An arginine on a target helix, between a hydrophobic patch and a glycine-rich loop, was the most distinctive residue of the site. The target was an OmpR/PhoB-type domain-containing protein from Sphingomonadales, and the binder was a helical miniprotein of 90 residues.

Target: MIVVSDRDSLDERMVALDAGAADAVGWTDNLPEVVARVAGLLRRSRIAAGQLGEGELRIDLIDRRVERAGRLIRLPLREYDLLTNLARVPDHPVSRDTLLRAVWRIDFDPGTNRVEVHMSRLRAKVDRGFDWPMLHTVKGMGYALRSRPE

Starting binder: PGRREREREERMAREYKRRARRLLREMEKLPVKGPDALIFKILKRLIRAYIKINLPAEKLRKIYEALKEAVEEAKLLAEVLKRREERARQ

Modelled complex:
């Protein structure tokens, strides 16, 4: 389960701050609460940046350690990078082009199926031995990481 | 006595604003890119707004303490993101 609503509320408050001194006056009574909210968002982002989680899947971003239901999953760099990109936005498809850009740093079509090949290898490691496949191809949209439905 | 108290209040307020300017300089040194950059931008703007606000010293103190905590979280996040980026390049 991902909590994204606080980030959207912060964007609305940023728009208010962009209006200048009038916004600063309107925010003076609420400034401690706004600052506390920002500190909380930073703390949540720090925890998320150091560890990603979705259902049974846990990723330690500092040590590049991946576990599913306590079982260590050893991944080569490209497969690890694919997984972390999907795990940042669980349940939401990530396009082939986005993955090429994020993992291979390519903003053009290379004429190869490298995303597909590495995704196939990643599936074989993350989903093998489990009764719920977490890595899904979403036709026309890309790939998604999805946990078991509650 | 009232004049002395008002002058002490003004000195305290100037001190908290001086400390906030140091926080802002610390934030400017943090090279954060990507989706988290927005949060860093917001915090910097809050510090800039704080520096310009005229409030009693006690309220400035409470807000400064919150800003200091937020900047510490920002530094920790920047360090984690830097380590993640370095490991991803290896």
């Amino acid at each position: 389960m991902i909590v994204v609503s606080d980030r959207d509320s912060l964007d609305e408050r940023m728009v208010a701050l962009d209006a200048g001194a009038a916004d600063a006056v309107g925010w003076t009574d609420n400034l401690p609460e706004v600052v506390a909210r920002v500190a909380g968002l930073l703390r949540r982002s720090r925890i998320a940046a150091g560890q990603l989680g979705e259902g049974e899947l846990r990723i330690d971003l500092i040590d590049r350690r991946v576990e599913r239901a306590g079982r260590l999953i050893r991944l080569p760099l490209r497969e690890y990078d694919l997984l972390t990109n999907l795990a940042r936005v669980p349940d939401h498809p990530v396009s082939r082009d986005t993955l090429l850009r994020a993992v291979w740093r390519i903003d053009f079509d290379p004429g190869t199926n490298r995303v597909e090949v590495h995704m196939s290898r990643l599936r074989a490691k993350v989903d093998r031995g489990f009764d719920w496949p977490m890595l899904h191809t979403v036709k026309g949209m890309g790939y998604a990481l999805r946990s078991r439905p509650e | 006595p009232g004049r002395r108290e008002r002058e002490r209040e003004e000195r305290m307020a100037r001190e908290y604003k001086r400390r906030a300017r140091r926080l802002l300089r610390e934030m400017e040194k943090l090279p954060v890119k990507g989706p988290d950059a927005l949060i860093f931008k917001i915090l910097k703007r809050l510090i800039r707004a704080y520096i310009k606000i005229n409030l009693p010293a006690e309220k400035l103190r409470k807000i400064y303490e919150a800003l200091k905590e937020a900047v510490e979280e920002a530094k920790l996040l920047a360090e984690v993101l830097k380590r993640r980026e370095e490991r991803a390049r290896q």

All structures and binding effects described here were computed, and none was measured. In the starting model, binder helices 2 and 3 covered target V35, V38 and L42, while binder E73 paired with that arginine, R46. Every mutation was in the binder, and each mutant was built on and compared with the current lead, initially the starting binder.

## Mutant 1

L67→F with L76→R was predicted to stabilize the complex and became the current lead. In helix 3, F67 retained the packing on target V35. L76 had only rested on target R46, whereas R76 also hydrogen-bonded to target Q51 and the backbone of G53 and L57. These bonds may have outweighed repulsion from target R46 and R58, although neither mutation was tested alone.

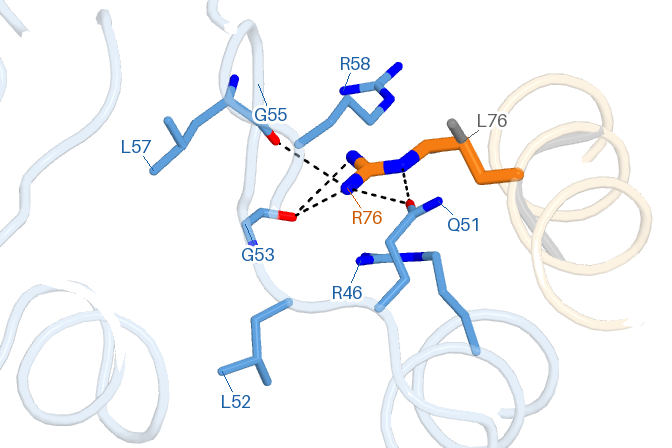
L76→R near target Q51, G53 and L57, with the old binder laid onto the new pose (old side chain gray, new orange, target residues blue). Each close-up shows one of several predicted models, with close polar atoms joined by dashes; the text goes by what most predictions agree on, which may be fewer bonds.

## Mutant 2

V80→L with R83→K was expected to reduce affinity. Further along helix 3, L80 touched target R46 but gave up Q51, which also lost its hydrogen bond to binder R76. K83 kept neither of the arginine's salt bridges to target D60 and D63, so equal charge did not preserve the pairing.

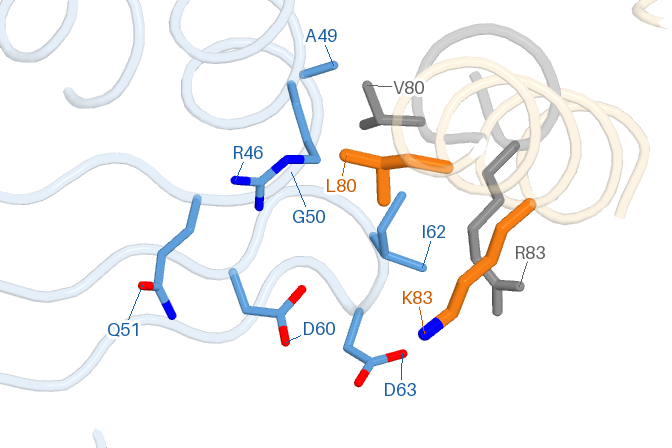
V80→L and R83→K with target R46, Q51, D60 and D63.

## Mutant 3

L38→P and I42→L, both in helix 2, left predicted affinity essentially unchanged. P38 lost the packing on target D11 and only grazed R7. L42 kept target L10 and exchanged M14 for V38, one hydrophobic partner for another.

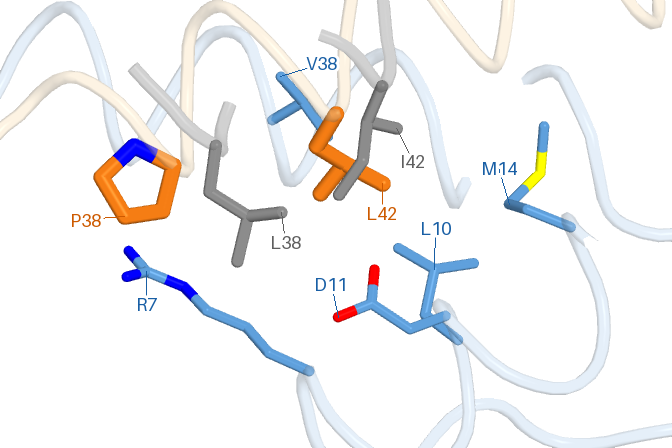
I42→L and L38→P with target R7, L10, D11, M14 and V38.

## Mutant 4

Together, P35→R, R45→H and R76→L were computed to be unfavorable. The binder loop lost its backbone hydrogen bond from position 35 to target R7, and H45 stayed on target M14 without the salt bridge to D18. L76 packed on target R46 and R58 but could not replace the arginine's hydrogen bonds.

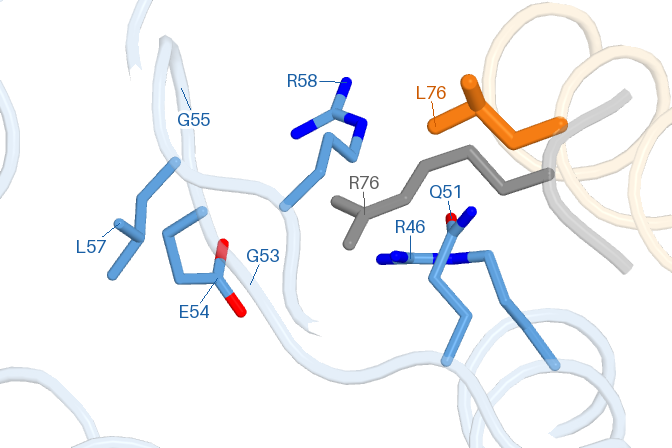
R76→L with target R46, Q51, G53, L57 and R58.

## Mutant 5

The computed effect of F40→Y and L46→K was negligible. Both helix 2 positions kept their partners, Y40 on target L42 and K46 on target V34. The lysine's hydrocarbon stem may have stood in for leucine.

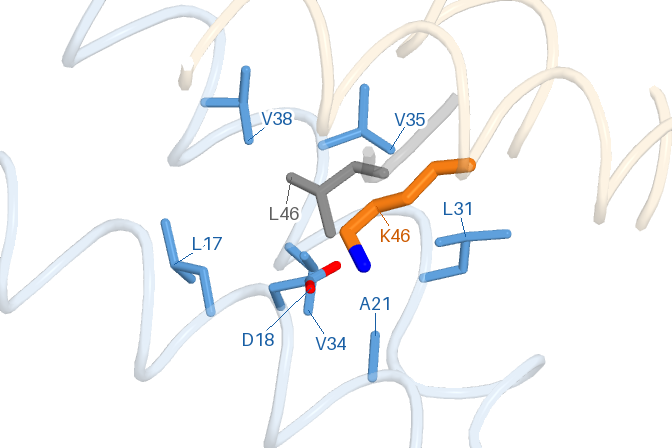
L46→K with target L31, V34, V35 and V38.

## Mutant 6

F67→R with A70→L was predicted to destabilize the complex strongly. R67 left target V35, and L70 spread from target A39 onto V35 and V38. Binder F40, L43 and I63 all lost packing, suggesting that charge, added bulk or both disturbed the fit on this hydrophobic patch.

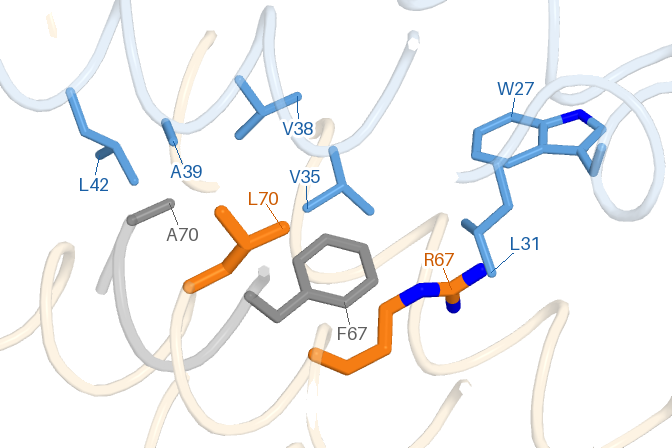
A70→L and F67→R with target V35, V38 and A39.

## Mutant 7

Affinity was expected to fall with I42→L, R76→L and R84→K. L42 again traded target M14 for V38, as in the neutral mutant 3. The likelier costs were the lost hydrogen bonds at position 76 and the withdrawal of K84 from packing on target A49 and I62.

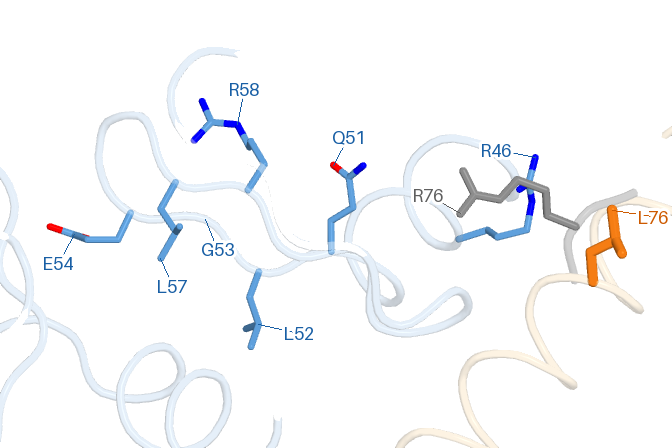
R76→L with target R46, Q51, G53 and L57.

## Mutant 8

I42→M with L77→E was computed to be highly unfavorable. No reliable pose emerged, so new contacts could not be assigned. I42 had covered target L10 and M14, and L77 had lain against target S45 and R46. Burying a carboxylate in place of that leucine was a plausible but unproven cause.

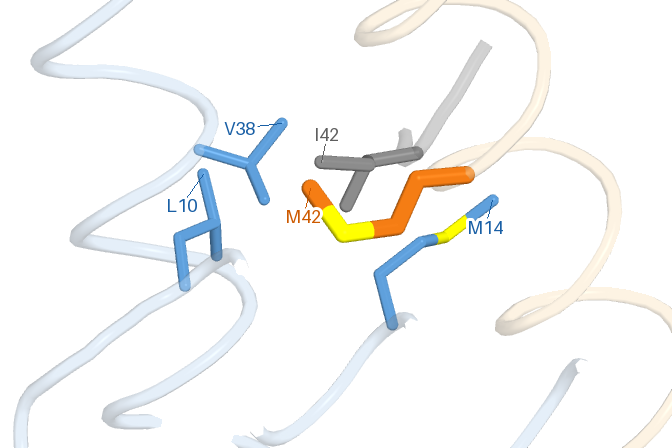
I42→M with target L10, M14 and V38.

## Mutant 9

The combination of R76→E, L77→F and R87→H was predicted to destabilize the complex. E76 gained a salt bridge to target R46 but lost the hydrogen bonds to Q51, G53 and L57. F77 added contact with target L42, while H87 gave up target I62 and D63. Matching the local charge was apparently not enough to offset these losses.

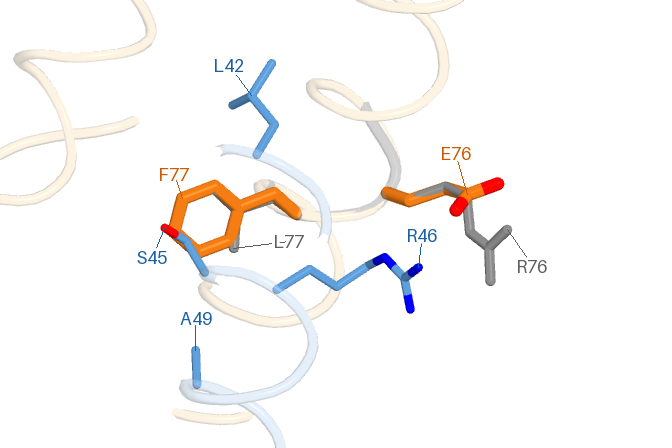
R76→E and L77→F near target L42, S45 and R46, with the old binder laid onto the new pose.

## Mutant 10

A large drop in affinity was expected from E73→M, R76→Q and V80→F. M73 packed on target A39 and L42 but forfeited salt bridges to R43 and R46. Q76 hydrogen-bonded to target R46 and R58 instead of Q51 and the backbone, and F80 extended to target D60. The two disrupted polar networks probably outweighed the added packing.

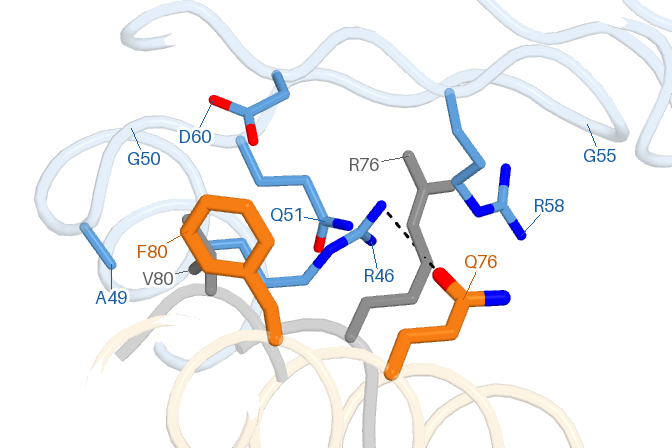
R76→Q and V80→F with target R46, Q51, R58 and D60.

## Mutant 11

I42→L, R45→L and E69→K were expected to enhance affinity, and this mutant became the current lead. L42 shifted from target L10 and M14 to V38. L45 packed on target L10, replacing the arginine's contact with M14 and salt bridge to D18. K69 touched target E150, whereas E69 had lacked a steady partner. The contacts did not clearly explain the gain.

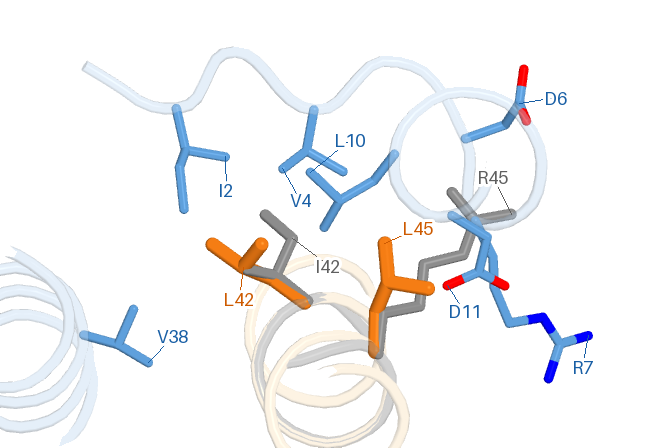
I42→L and R45→L near target L10, D11 and V38, with the old binder laid onto the new pose.

## Mutant 12

E72→W with V80→H was computed to be favorable, and both were carried into the current lead. W72 exchanged a salt bridge with target R58 for packing on R46, E54 and G55. H80 kept the valine's contacts with target A49 and Q51, reached D60 and hydrogen-bonded to the A49 backbone. Meanwhile, one backbone bond from binder R76 moved from target G53 to G55. Flat rings with polar groups may suit this glycine-rich surface.

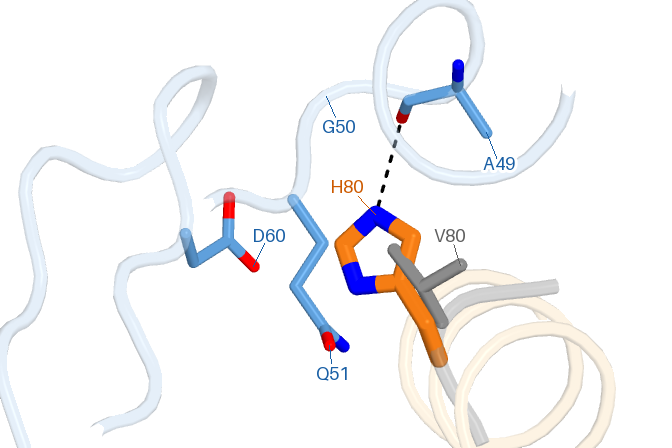
V80→H near target A49, G50, Q51 and D60, with the old binder laid onto the new pose.

## Mutant 13

L43→M with R76→L was predicted to destabilize the complex markedly. M43 preserved the packing of helix 2 on target V38. L76 touched target R46 and R58 but lost the hydrogen bonds to Q51, G55 and L57, making it the likelier cause.

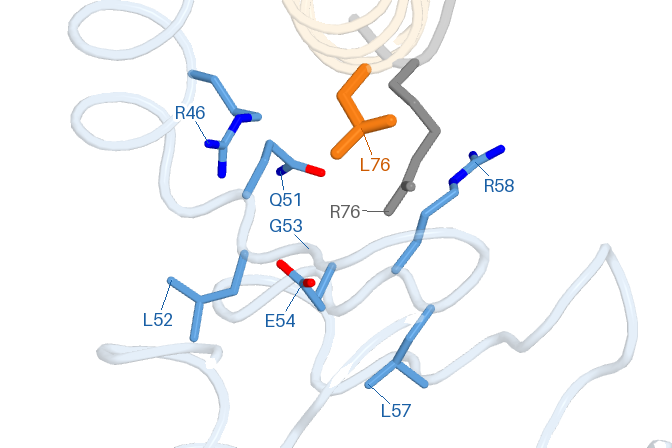
R76→L with target R46, Q51, L57 and R58.

## Mutant 14

D36→L and A66→Y were computed to be roughly neutral. L36 lost the hydrogen bond from helix 2 to target S45, while Y66 broadened the alanine's contact with target V35 to include P32 and A36. The effects may have canceled, or both may have been small.

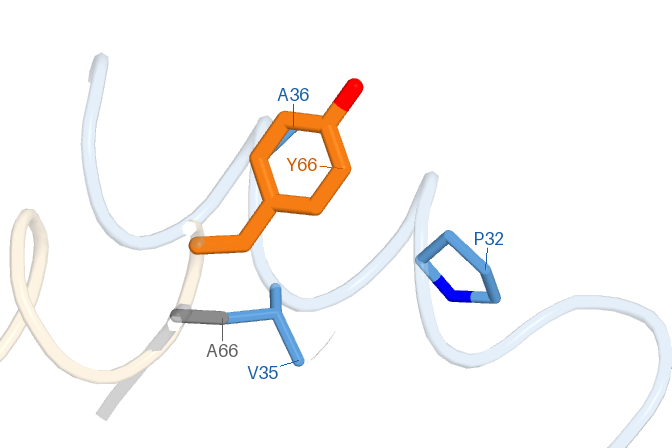
A66→Y with target P32, V35 and A36.

## Mutant 15

F67→L with R76→W was expected to reduce affinity. L67 still packed on target V35. W76 covered target R46, Q51, L52, G53 and R58 and kept the hydrogen bond to Q51, but not those to the G55 and L57 backbone. Binder H80 also lost its bond to the target A49 backbone.

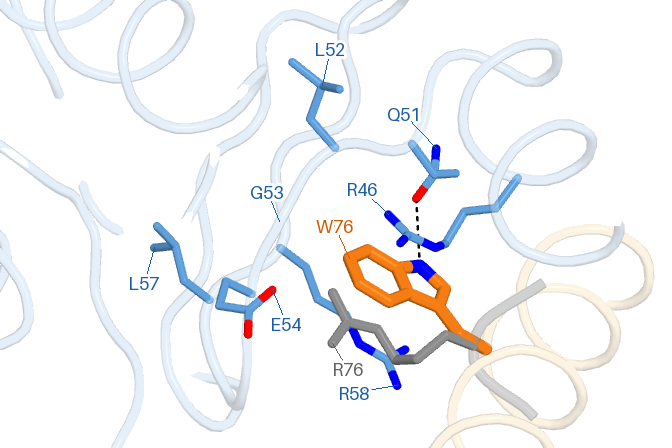
R76→W with target R46, Q51, L52, G53 and R58.

## Mutant 16

The computed effect of E9→D, L45→R and R76→W was unfavorable. Position 9, in helix 1, had no steady target contact before or after. R45 stayed on target M14, where L45 had by then settled, and restored the salt bridge to D18. W76 again lacked the backbone bonds, and binder W72 lost target R46 and E54, suggesting that the two rings competed for space.

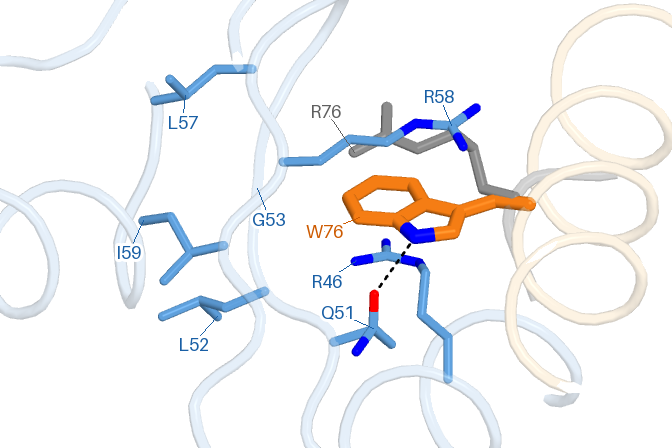
R76→W with target Q51, L52, G53, L57 and R58.

## Mutant 17

Predicted affinity changed little with I53→V and E79→Q. In the binder loop, V53 kept the packing on target T28. In helix 3, Q79 replaced a salt bridge to target R58 with a hydrogen bond, suggesting that a neutral polar partner sufficed.

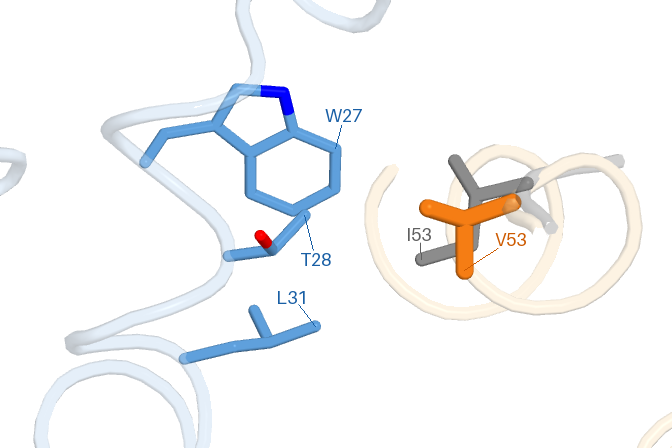
I53→V with target W27, T28 and L31.

## Features favored by the predictions

Mutant 12 was the best design overall, with a confidently modelled interface and a far higher predicted affinity than the starting binder. It carried I42→L, R45→L, L67→F, E69→K, E72→W, L76→R and V80→H.

Final binder: PGRREREREERMAREYKRRARRLLREMEKLPVKGPDALIFKLLKLLIRAYIKINLPAEKLRKIYEAFKKAVWEAKRLAEHLKRREERARQ

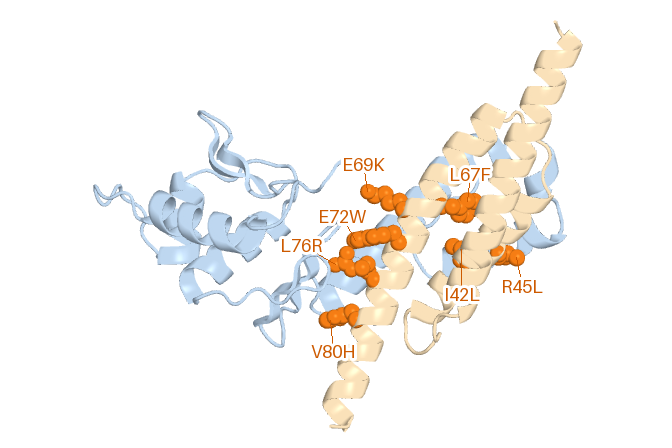
The final complex, with the target pale blue, the binder pale orange and side chains that differ from the start as orange spheres.

The predictions favored a hydrophobic face, with binder L42 and L45 on target M14, I39 and F40 on target L42, L43 on V38, F67 on V35, and a small A70 against A39. Around target R46 and the following loop, they favored binder W72 and L77 for packing, E73 for a salt bridge, and R76 and H80 for backbone hydrogen bonds. Binder R83, R84 and R87 met the acidic target residues E67, D60 and D63.

Arginine at binder position 76 was the most consistent preference despite its positively charged neighbors: every mutant that replaced it with leucine, glutamate, glutamine or tryptophan fared worse. Because mutations always came in groups, each individual preference remained an inference. On that basis, the predictions argued against losing R76 or the E73 salt bridge, placing charge at 67 or 77, enlarging A70, and substituting lysine for R83 or R84.